Minibinder recognition of a HEPN AbiU2-like domain-containing protein

The target was a HEPN AbiU2-like domain-containing protein from Clostridia.

Target sequence: MAIMKFNEQFYRNYNELYTMIKQCYCEVAILEAYIELQKDRPDLYNKVINISNQFVFLLQKDLELTLWKIYYDNDSKANTIPKFRNTVNDILRNCNCPDKQVKKQKGNRKTEETVKIMRRQFLAHTDMTRDDNRIEVSDMCELLDVMCKEFNCICEVVDDDQVIGISENEIGKQKYSCQMQLLSLYIQKQDS

Starting binder sequence: MSDFDSEFDEELKKIQKEIIDRAMPDSSSEEKEELLEKFQEAYRKNDQKGMRAKFKFLLRNLKV

Modelled complex:
């Protein structure tokens, strides 16, 4: 059985995907925090309402775009989870390990509907602010969980100290940290 | 990576302490430290339900 060999570009592609997935979880956490702010502390949300509205819009847009880019982008130069899976599966075939093939992670009917809406937005160039094009943060997070699970399965098969998946513990700590940092924006030094 | 994680956790602890001070300005230092330790325990254990409840507590009580 031959030893798997990876070039520098493979590790760069891994690191990019790892970073983008973690950033998506941070954006989910921040958007969830803004939902709580709008509900329980509208005084804080409204203190800078135009900025709050702009951040929520931009974070929503960026989260949708990033989910699209890491999985569904068809550009030949795109770095996506399916391409990462296919690269690993090709290496496994060349190393005579065909029974270790990594499979696409299956979502459910709800995540399939989310993808349908994203395809309408990105392929048909429709406005994401329309009610029939709106994707809830929880729906995006559910789709992200499926993507992260697939990414982690690939990393496990690679079995390389430099190619480590994203644990539930790491995700939870990242999300909590993002939300604490958001609250810290409302804290001002008593100096004037 | 463990040194980096420790640095990150210490910075988060400083943020938590500052937010607790603003959410409970009338509480004793002892009460604030006790609450901080409960927050740290939830964080160390990755208690997601607990961490979400603690975020909501701070959010609701934060003084501006």
């Amino acid at each position: 059985m031959a030893i798997m060999k990876f070039n520098e570009q493979f590790y760069r592609n891994y690191n990019e995907l790892y970073t983008m997935i973690k950033q998506c979880y941070c954006e989910v956490a921040i958007l969830e925090a803004y939902i709580e702010l709008q509900k329980d502390r509208p005084d804080l949300y409204n203190k800078v309402i135009n900025i709050s509205n702009q951040f929520v819009f931009l974070l929503q847009k960026d989260l949708e775009l990033t989910l699209w880019k890491i999985y569904y982008d068809n550009d030949s130069k795109a770095n996506t989870i399916p391409k990462f899976r296919n690269t690993v599966n090709d290496i496994l075939r060349n190393c005579n390990c065909p029974d270790k093939q990594v499979k696409k992670q299956k979502g459910n009917r709800k995540t399939e509907e989310t993808v349908k809406i994203m395809r309408r937005q990105f392929l048909a160039h429709t406005d994401m602010t329309r009610d029939d094009n709106r994707i809830e943060v929880s729906d995006m997070c559910e789709l992200l969980d499926v993507m992260c699970k697939e990414f982690n399965c690939i990393c496990e098969v690679v079995d390389d100290d430099q190619v480590i998946g994203i644990s539930e513990n790491e995700i939870g700590k990242q999300k909590y940290s993002c939300q604490m940092q958001l609250l810290s924006l409302y804290i001002q030094k008593q100096d004037s | 990576m463990s040194d980096f994680d420790s640095e990150f956790d210490e910075e988060l602890k400083k943020i938590q302490k500052e937010i607790i001070d603003r959410a409970m300005p009338d509480s004793s230092s002892e009460e604030k430290e006790e609450l901080l330790e409960k927050f740290q325990e939830a964080y160390r254990k990755n208690d997601q339900k607990g961490m979400r409840a603690k975020f909501k507590f701070l959010l609701r009580n934060l003084k501006v």

All structures and effects on binding described here were computed rather than measured.

1. The first variant changed binder phenylalanine 39 to asparagine and asparagine 46 to glycine. Phe39, in helix 2, had grazed target Tyr176; Asn46, in a loop, had rested against target Asn169 and hydrogen-bonded to the Glu168 backbone. Predicted binding strength grew, and the variant became the current lead. Both new residues made only light contact, but binder Gln48 gained hydrogen bonds to target Glu168, and the binder's Lys45 backbone gained one to Asn169. A flexible glycine may have let its neighbours settle, although neither change was tested alone.

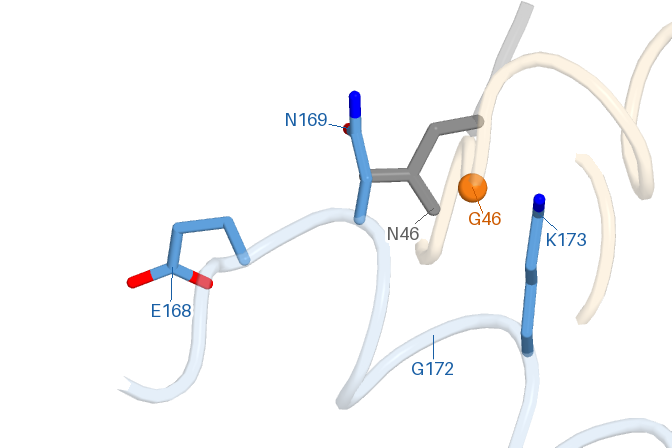
Asparagine 46 to glycine, with the old residue gray, the new orange, and target Glu168, Asn169, Gly172 and Lys173 blue. Throughout, dashed lines are the polar contacts of just the one model drawn; the text follows the consensus of the predictions, so the two can differ.

2. In binder helix 3, methionine 51 to glutamine was paired with arginine 52 to threonine. Met51 had lain against target Gly172 and Tyr176, while Arg52 had formed salt bridges with Glu32 and Glu36. Modelled affinity was lower than the current lead's. Gln51 retained only the Tyr176 contact, and Thr52 found no lasting partner. Lost charge pairing, poorer nonpolar packing or both could have been responsible.

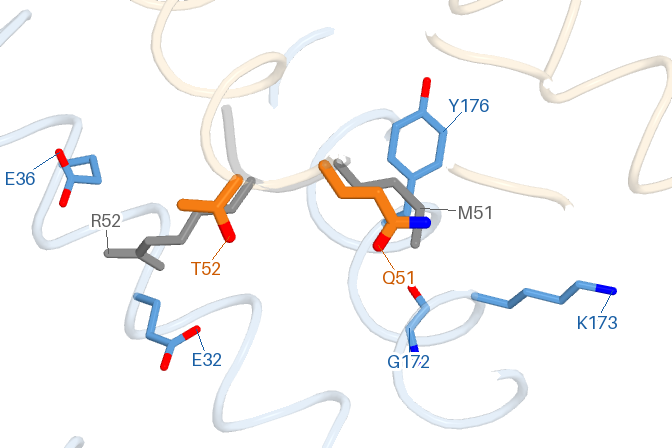
Methionine 51 to glutamine and arginine 52 to threonine, with target Glu32, Glu36, Gly172, Lys173 and Tyr176.

3. Isoleucine 19 to phenylalanine altered a helix 1 residue nestled against target Met180, Leu183 and Ile187. Predicted binding was far worse than that of the current lead. The ring kept those partners and reached Ser184, but binder Leu12 and Gln16 lost their packing against target Ser177 and Tyr176, respectively. Despite some new contacts elsewhere, the added bulk probably disturbed how the helix sat.

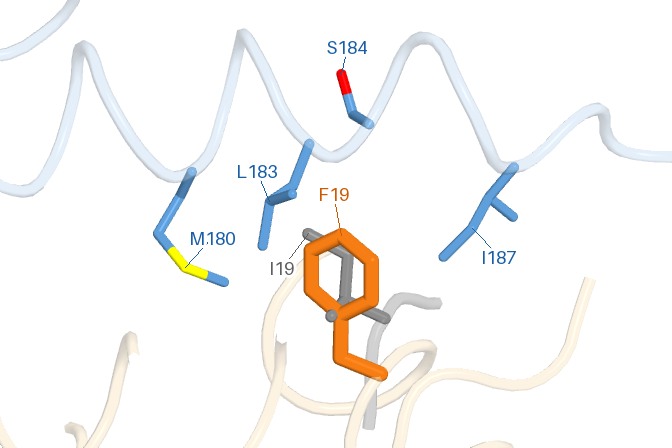
Isoleucine 19 to phenylalanine, with target Met180, Leu183, Ser184 and Ile187.

4. Binder asparagine 39, lightly touching target Tyr176, was changed to arginine. The modelled interaction was severely undermined. Arginine likewise only brushed Tyr176, while binder Phe55 lost contact with target Met180. A long, charged side chain may have been hard to accommodate, but the contacts did not explain so large a loss.

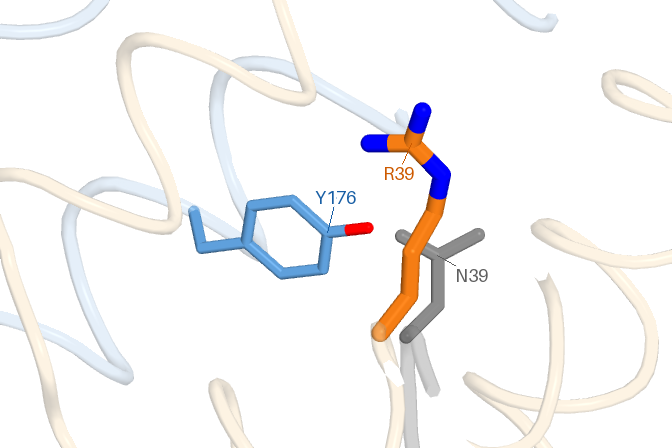
Asparagine 39 to arginine, with target Tyr176.

5. Arginine 44 to glutamate reversed a charge in binder helix 2 that had scarcely reached target Lys173. The change did not appreciably alter predicted binding and was not kept. Glu44 hydrogen-bonded to target Asn169 through its backbone, suggesting little role for the side chain.

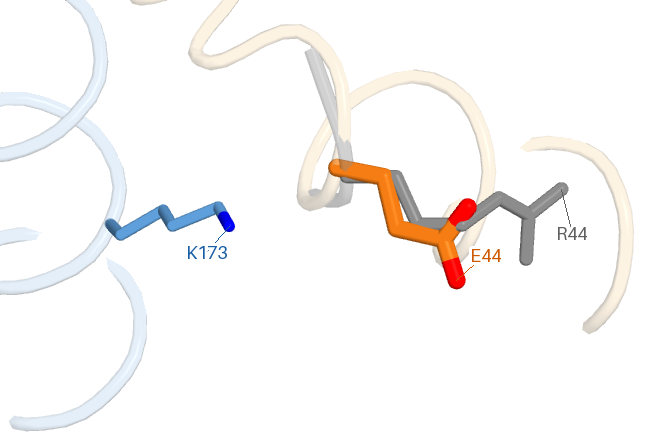
Arginine 44 to glutamate, with target Lys173.

6. Glutamine 16 to valine replaced a helix 1 residue that had hydrogen-bonded to target Tyr176 and leaned on both Tyr176 and Met180. For this variant, computed binding strength grew, and it became the current lead. Valine gave up the hydrogen bond but kept both packing partners, while binder Leu12 gained contact with target Tyr176, and binder Met51 with target Lys173. A compact nonpolar group apparently suited this hydrophobic surface better than an amide.

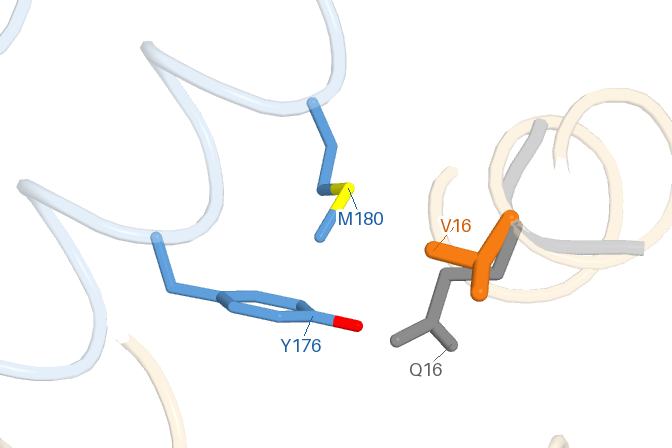
Glutamine 16 to valine, with target Tyr176 and Met180.

7. Early in binder helix 1, phenylalanine 4 to glutamate removed a ring that had skimmed target Glu170 and Lys173. Predicted affinity was about the same, and the current lead stood. Glu4 made no persistent contact, suggesting that the ring had contributed little.

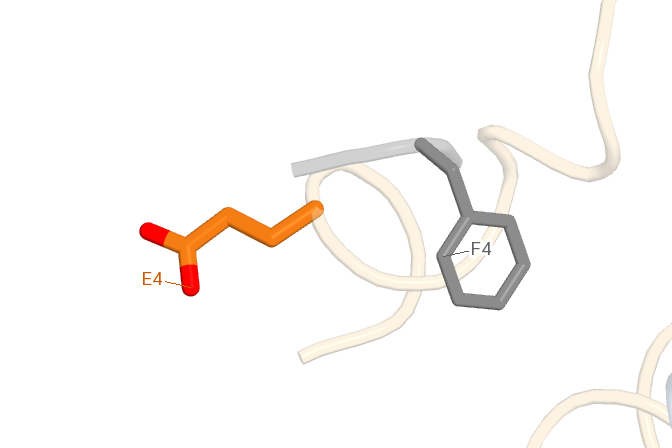
Phenylalanine 4 to glutamate, with the old binder overlaid on the new pose and no target residue near enough to draw.

8. The next variant combined binder valine 16 to isoleucine with asparagine 39 to histidine. Val16 had contacted target Tyr176 and Met180, and Asn39 by now hydrogen-bonded to Tyr176. Modelled binding was on par with the current lead, which was retained. Both replacements preserved those interactions, plausibly because each conserved the relevant chemistry.

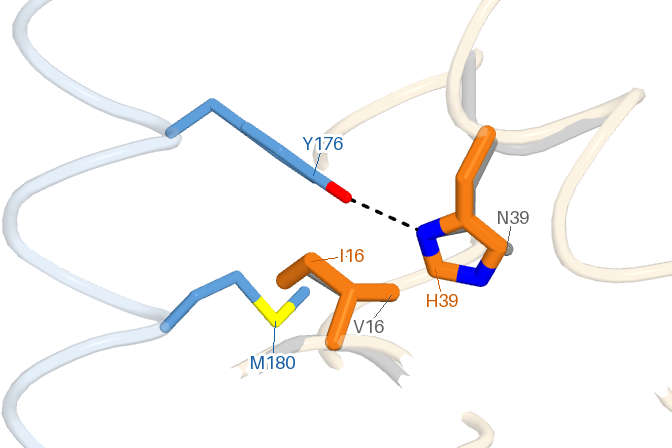
Valine 16 to isoleucine and asparagine 39 to histidine, with target Tyr176 and Met180.

9. In the binder's terminal loop, leucine 62 to valine shortened a residue that had touched target Ile187 and made a backbone hydrogen bond to Arg41. The predicted interaction was essentially undisturbed, and leucine stayed. Valine maintained both contacts and added target Leu183, so either aliphatic side chain seemed adequate.

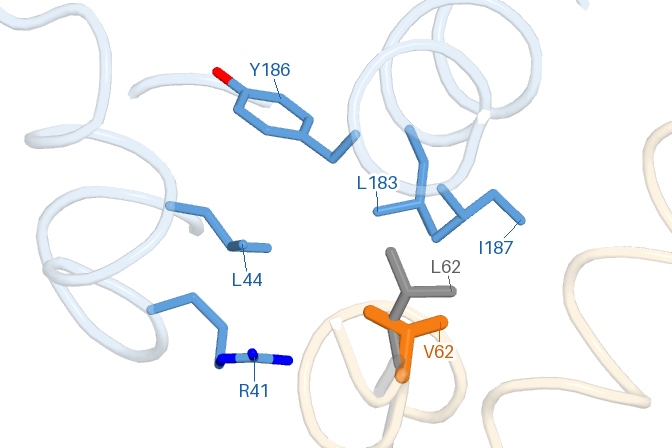
Leucine 62 to valine, with target Arg41, Leu44, Leu183, Tyr186 and Ile187.

10. Aspartate 5 to asparagine neutralized a helix 1 residue in marginal contact with target Lys173. Swapped into the current lead, it left computed binding much the same and was not adopted. Asn5 had no stable partner, and the original charge had probably been too peripheral to matter.

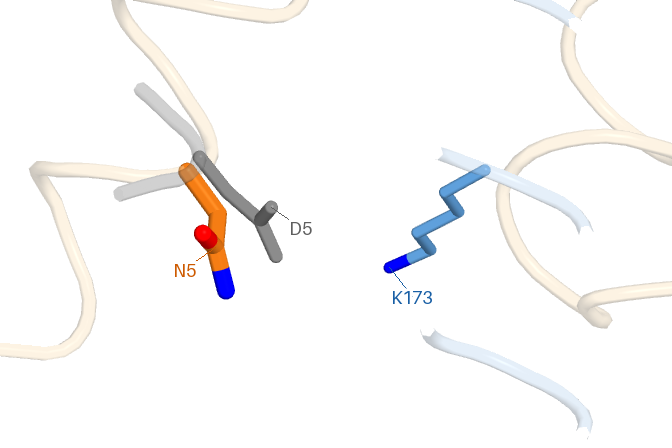
Aspartate 5 to asparagine, with target Lys173.

11. Lysine 45 to glutamate changed a helix 2 residue that had just reached target Asn169. Predicted binding strength persisted, and the current lead remained. Glu45 formed a backbone hydrogen bond to Asn169, an interaction that requires no particular side-chain charge.

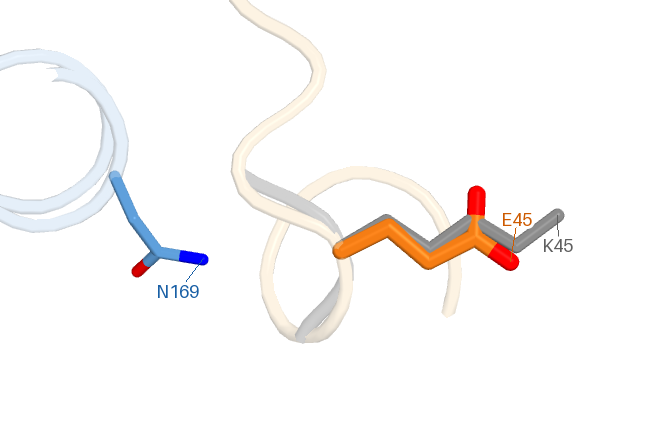
Lysine 45 to glutamate, with target Asn169.

12. Arginine 60 to tyrosine replaced a helix 3 residue that had formed a salt bridge with target Asp40 while lying near the like charge of Lys39. Expected affinity was about level with the current lead's, and arginine was kept. Tyrosine only grazed target Asp40 and Arg41. Relief of repulsion may have offset the lost attraction.

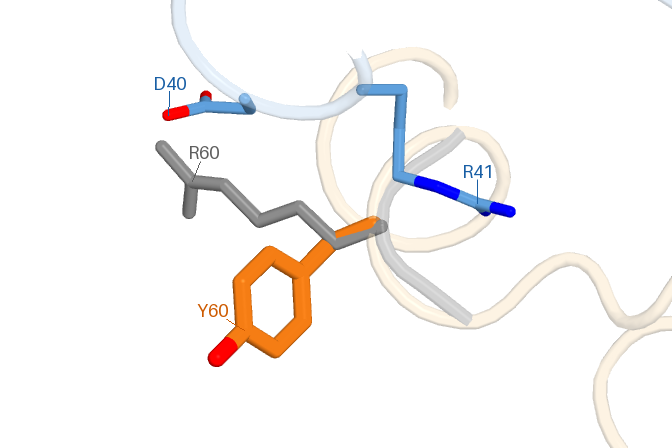
Arginine 60 to tyrosine, with target Asp40 and Arg41.

13. Arginine 22 to tyrosine altered a helix 1 residue that had rested on target Ile187 and hydrogen-bonded to the Gln188 backbone. Predicted binding was comparable to that of the current lead, which stood. Tyrosine kept the packing without the hydrogen bond, suggesting that the bond was dispensable.

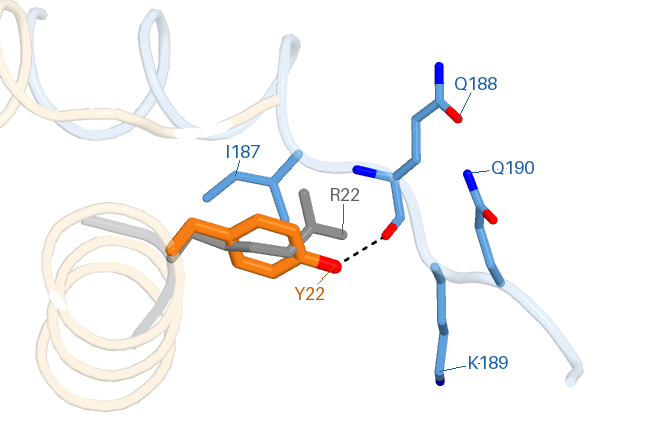
Arginine 22 to tyrosine, with target Ile187, Gln188, Lys189 and Gln190.

14. Isoleucine 15 to tyrosine, in binder helix 1, accompanied leucine 58 to isoleucine, in helix 3. Both original residues had pressed against target Met180. The modelled interaction was undermined, and the pair was discarded. Tyr15 lay against target Gln181 and Ser184 instead, Ile58 scarcely reached Met180, and binder Leu59 lost target Leu183. Looser packing around the methionine was a likely cause, though the two changes could not be separated.

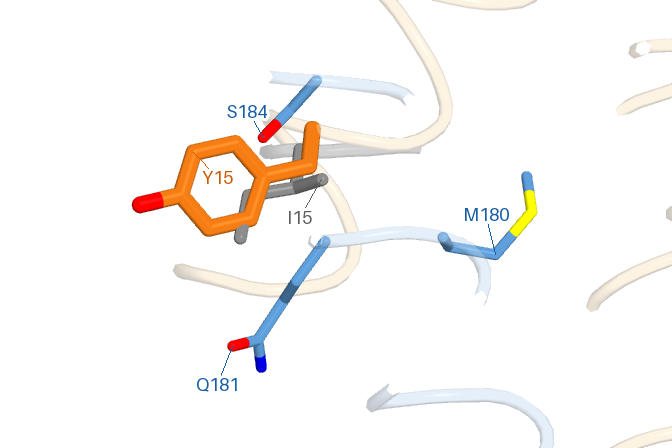
Isoleucine 15 to tyrosine, with target Met180, Gln181 and Ser184.

15. Binder aspartate 5 to glutamate was combined with arginine 22 to phenylalanine. Asp5 had brushed target Lys173, while Arg22 had engaged Ile187 and the Gln188 backbone. Together the changes did not appreciably alter predicted binding, and neither was kept. Glu5 formed a salt bridge with Lys173, and Phe22 retained only Ile187. The new bridge may have been worth little, or been cancelled by losses elsewhere.

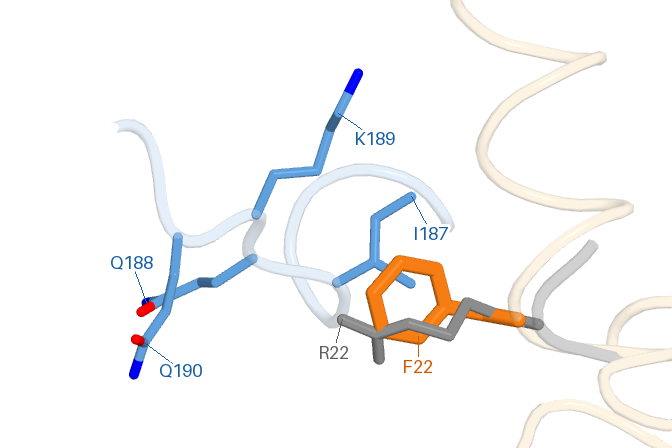
Arginine 22 to phenylalanine, with target Ile187, Gln188, Lys189 and Gln190.

The best design was variant 6, carrying glutamine 16 to valine, phenylalanine 39 to asparagine and asparagine 46 to glycine. It was predicted to bind far better than the starting design, with a confidently modelled interface.

Final binder sequence: MSDFDSEFDEELKKIVKEIIDRAMPDSSSEEKEELLEKNQEAYRKGDQKGMRAKFKFLLRNLKV

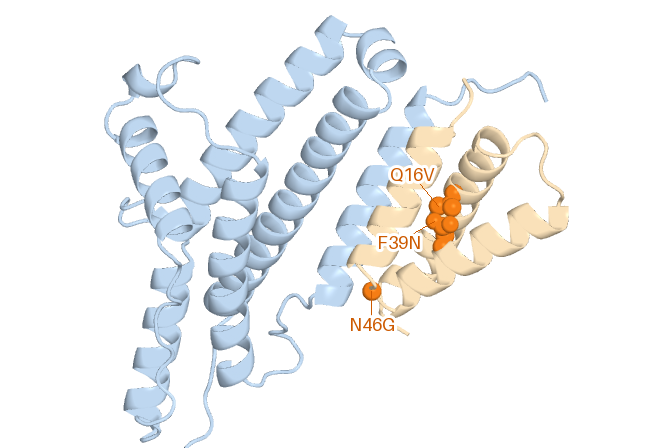
The final complex, with the target pale blue, the binder pale orange and side chains that differ from the start as orange spheres.

The predictions favored closely fitted nonpolar packing along the target's Tyr176, Met180, Leu183 and Ile187. Binder Leu12, Ile15, Val16 and Ile19 supplied aliphatic side chains from helix 1, joined by Met51, Phe55, Leu58 and Leu59 from helix 3 and the ring of Tyr43. Around this core, the favored design had a neutral hydrogen-bonding residue at binder position 39, glycine at 46, and positive charge facing target Glu36. Binder positions 4, 5, 22, 44, 45, 60 and 62 tolerated the replacements tried without predicted gain. The changes to avoid were phenylalanine at 19 and arginine at 39 above all, followed by the paired changes that loosened packing around target Met180 or removed binder Met51 and Arg52 together.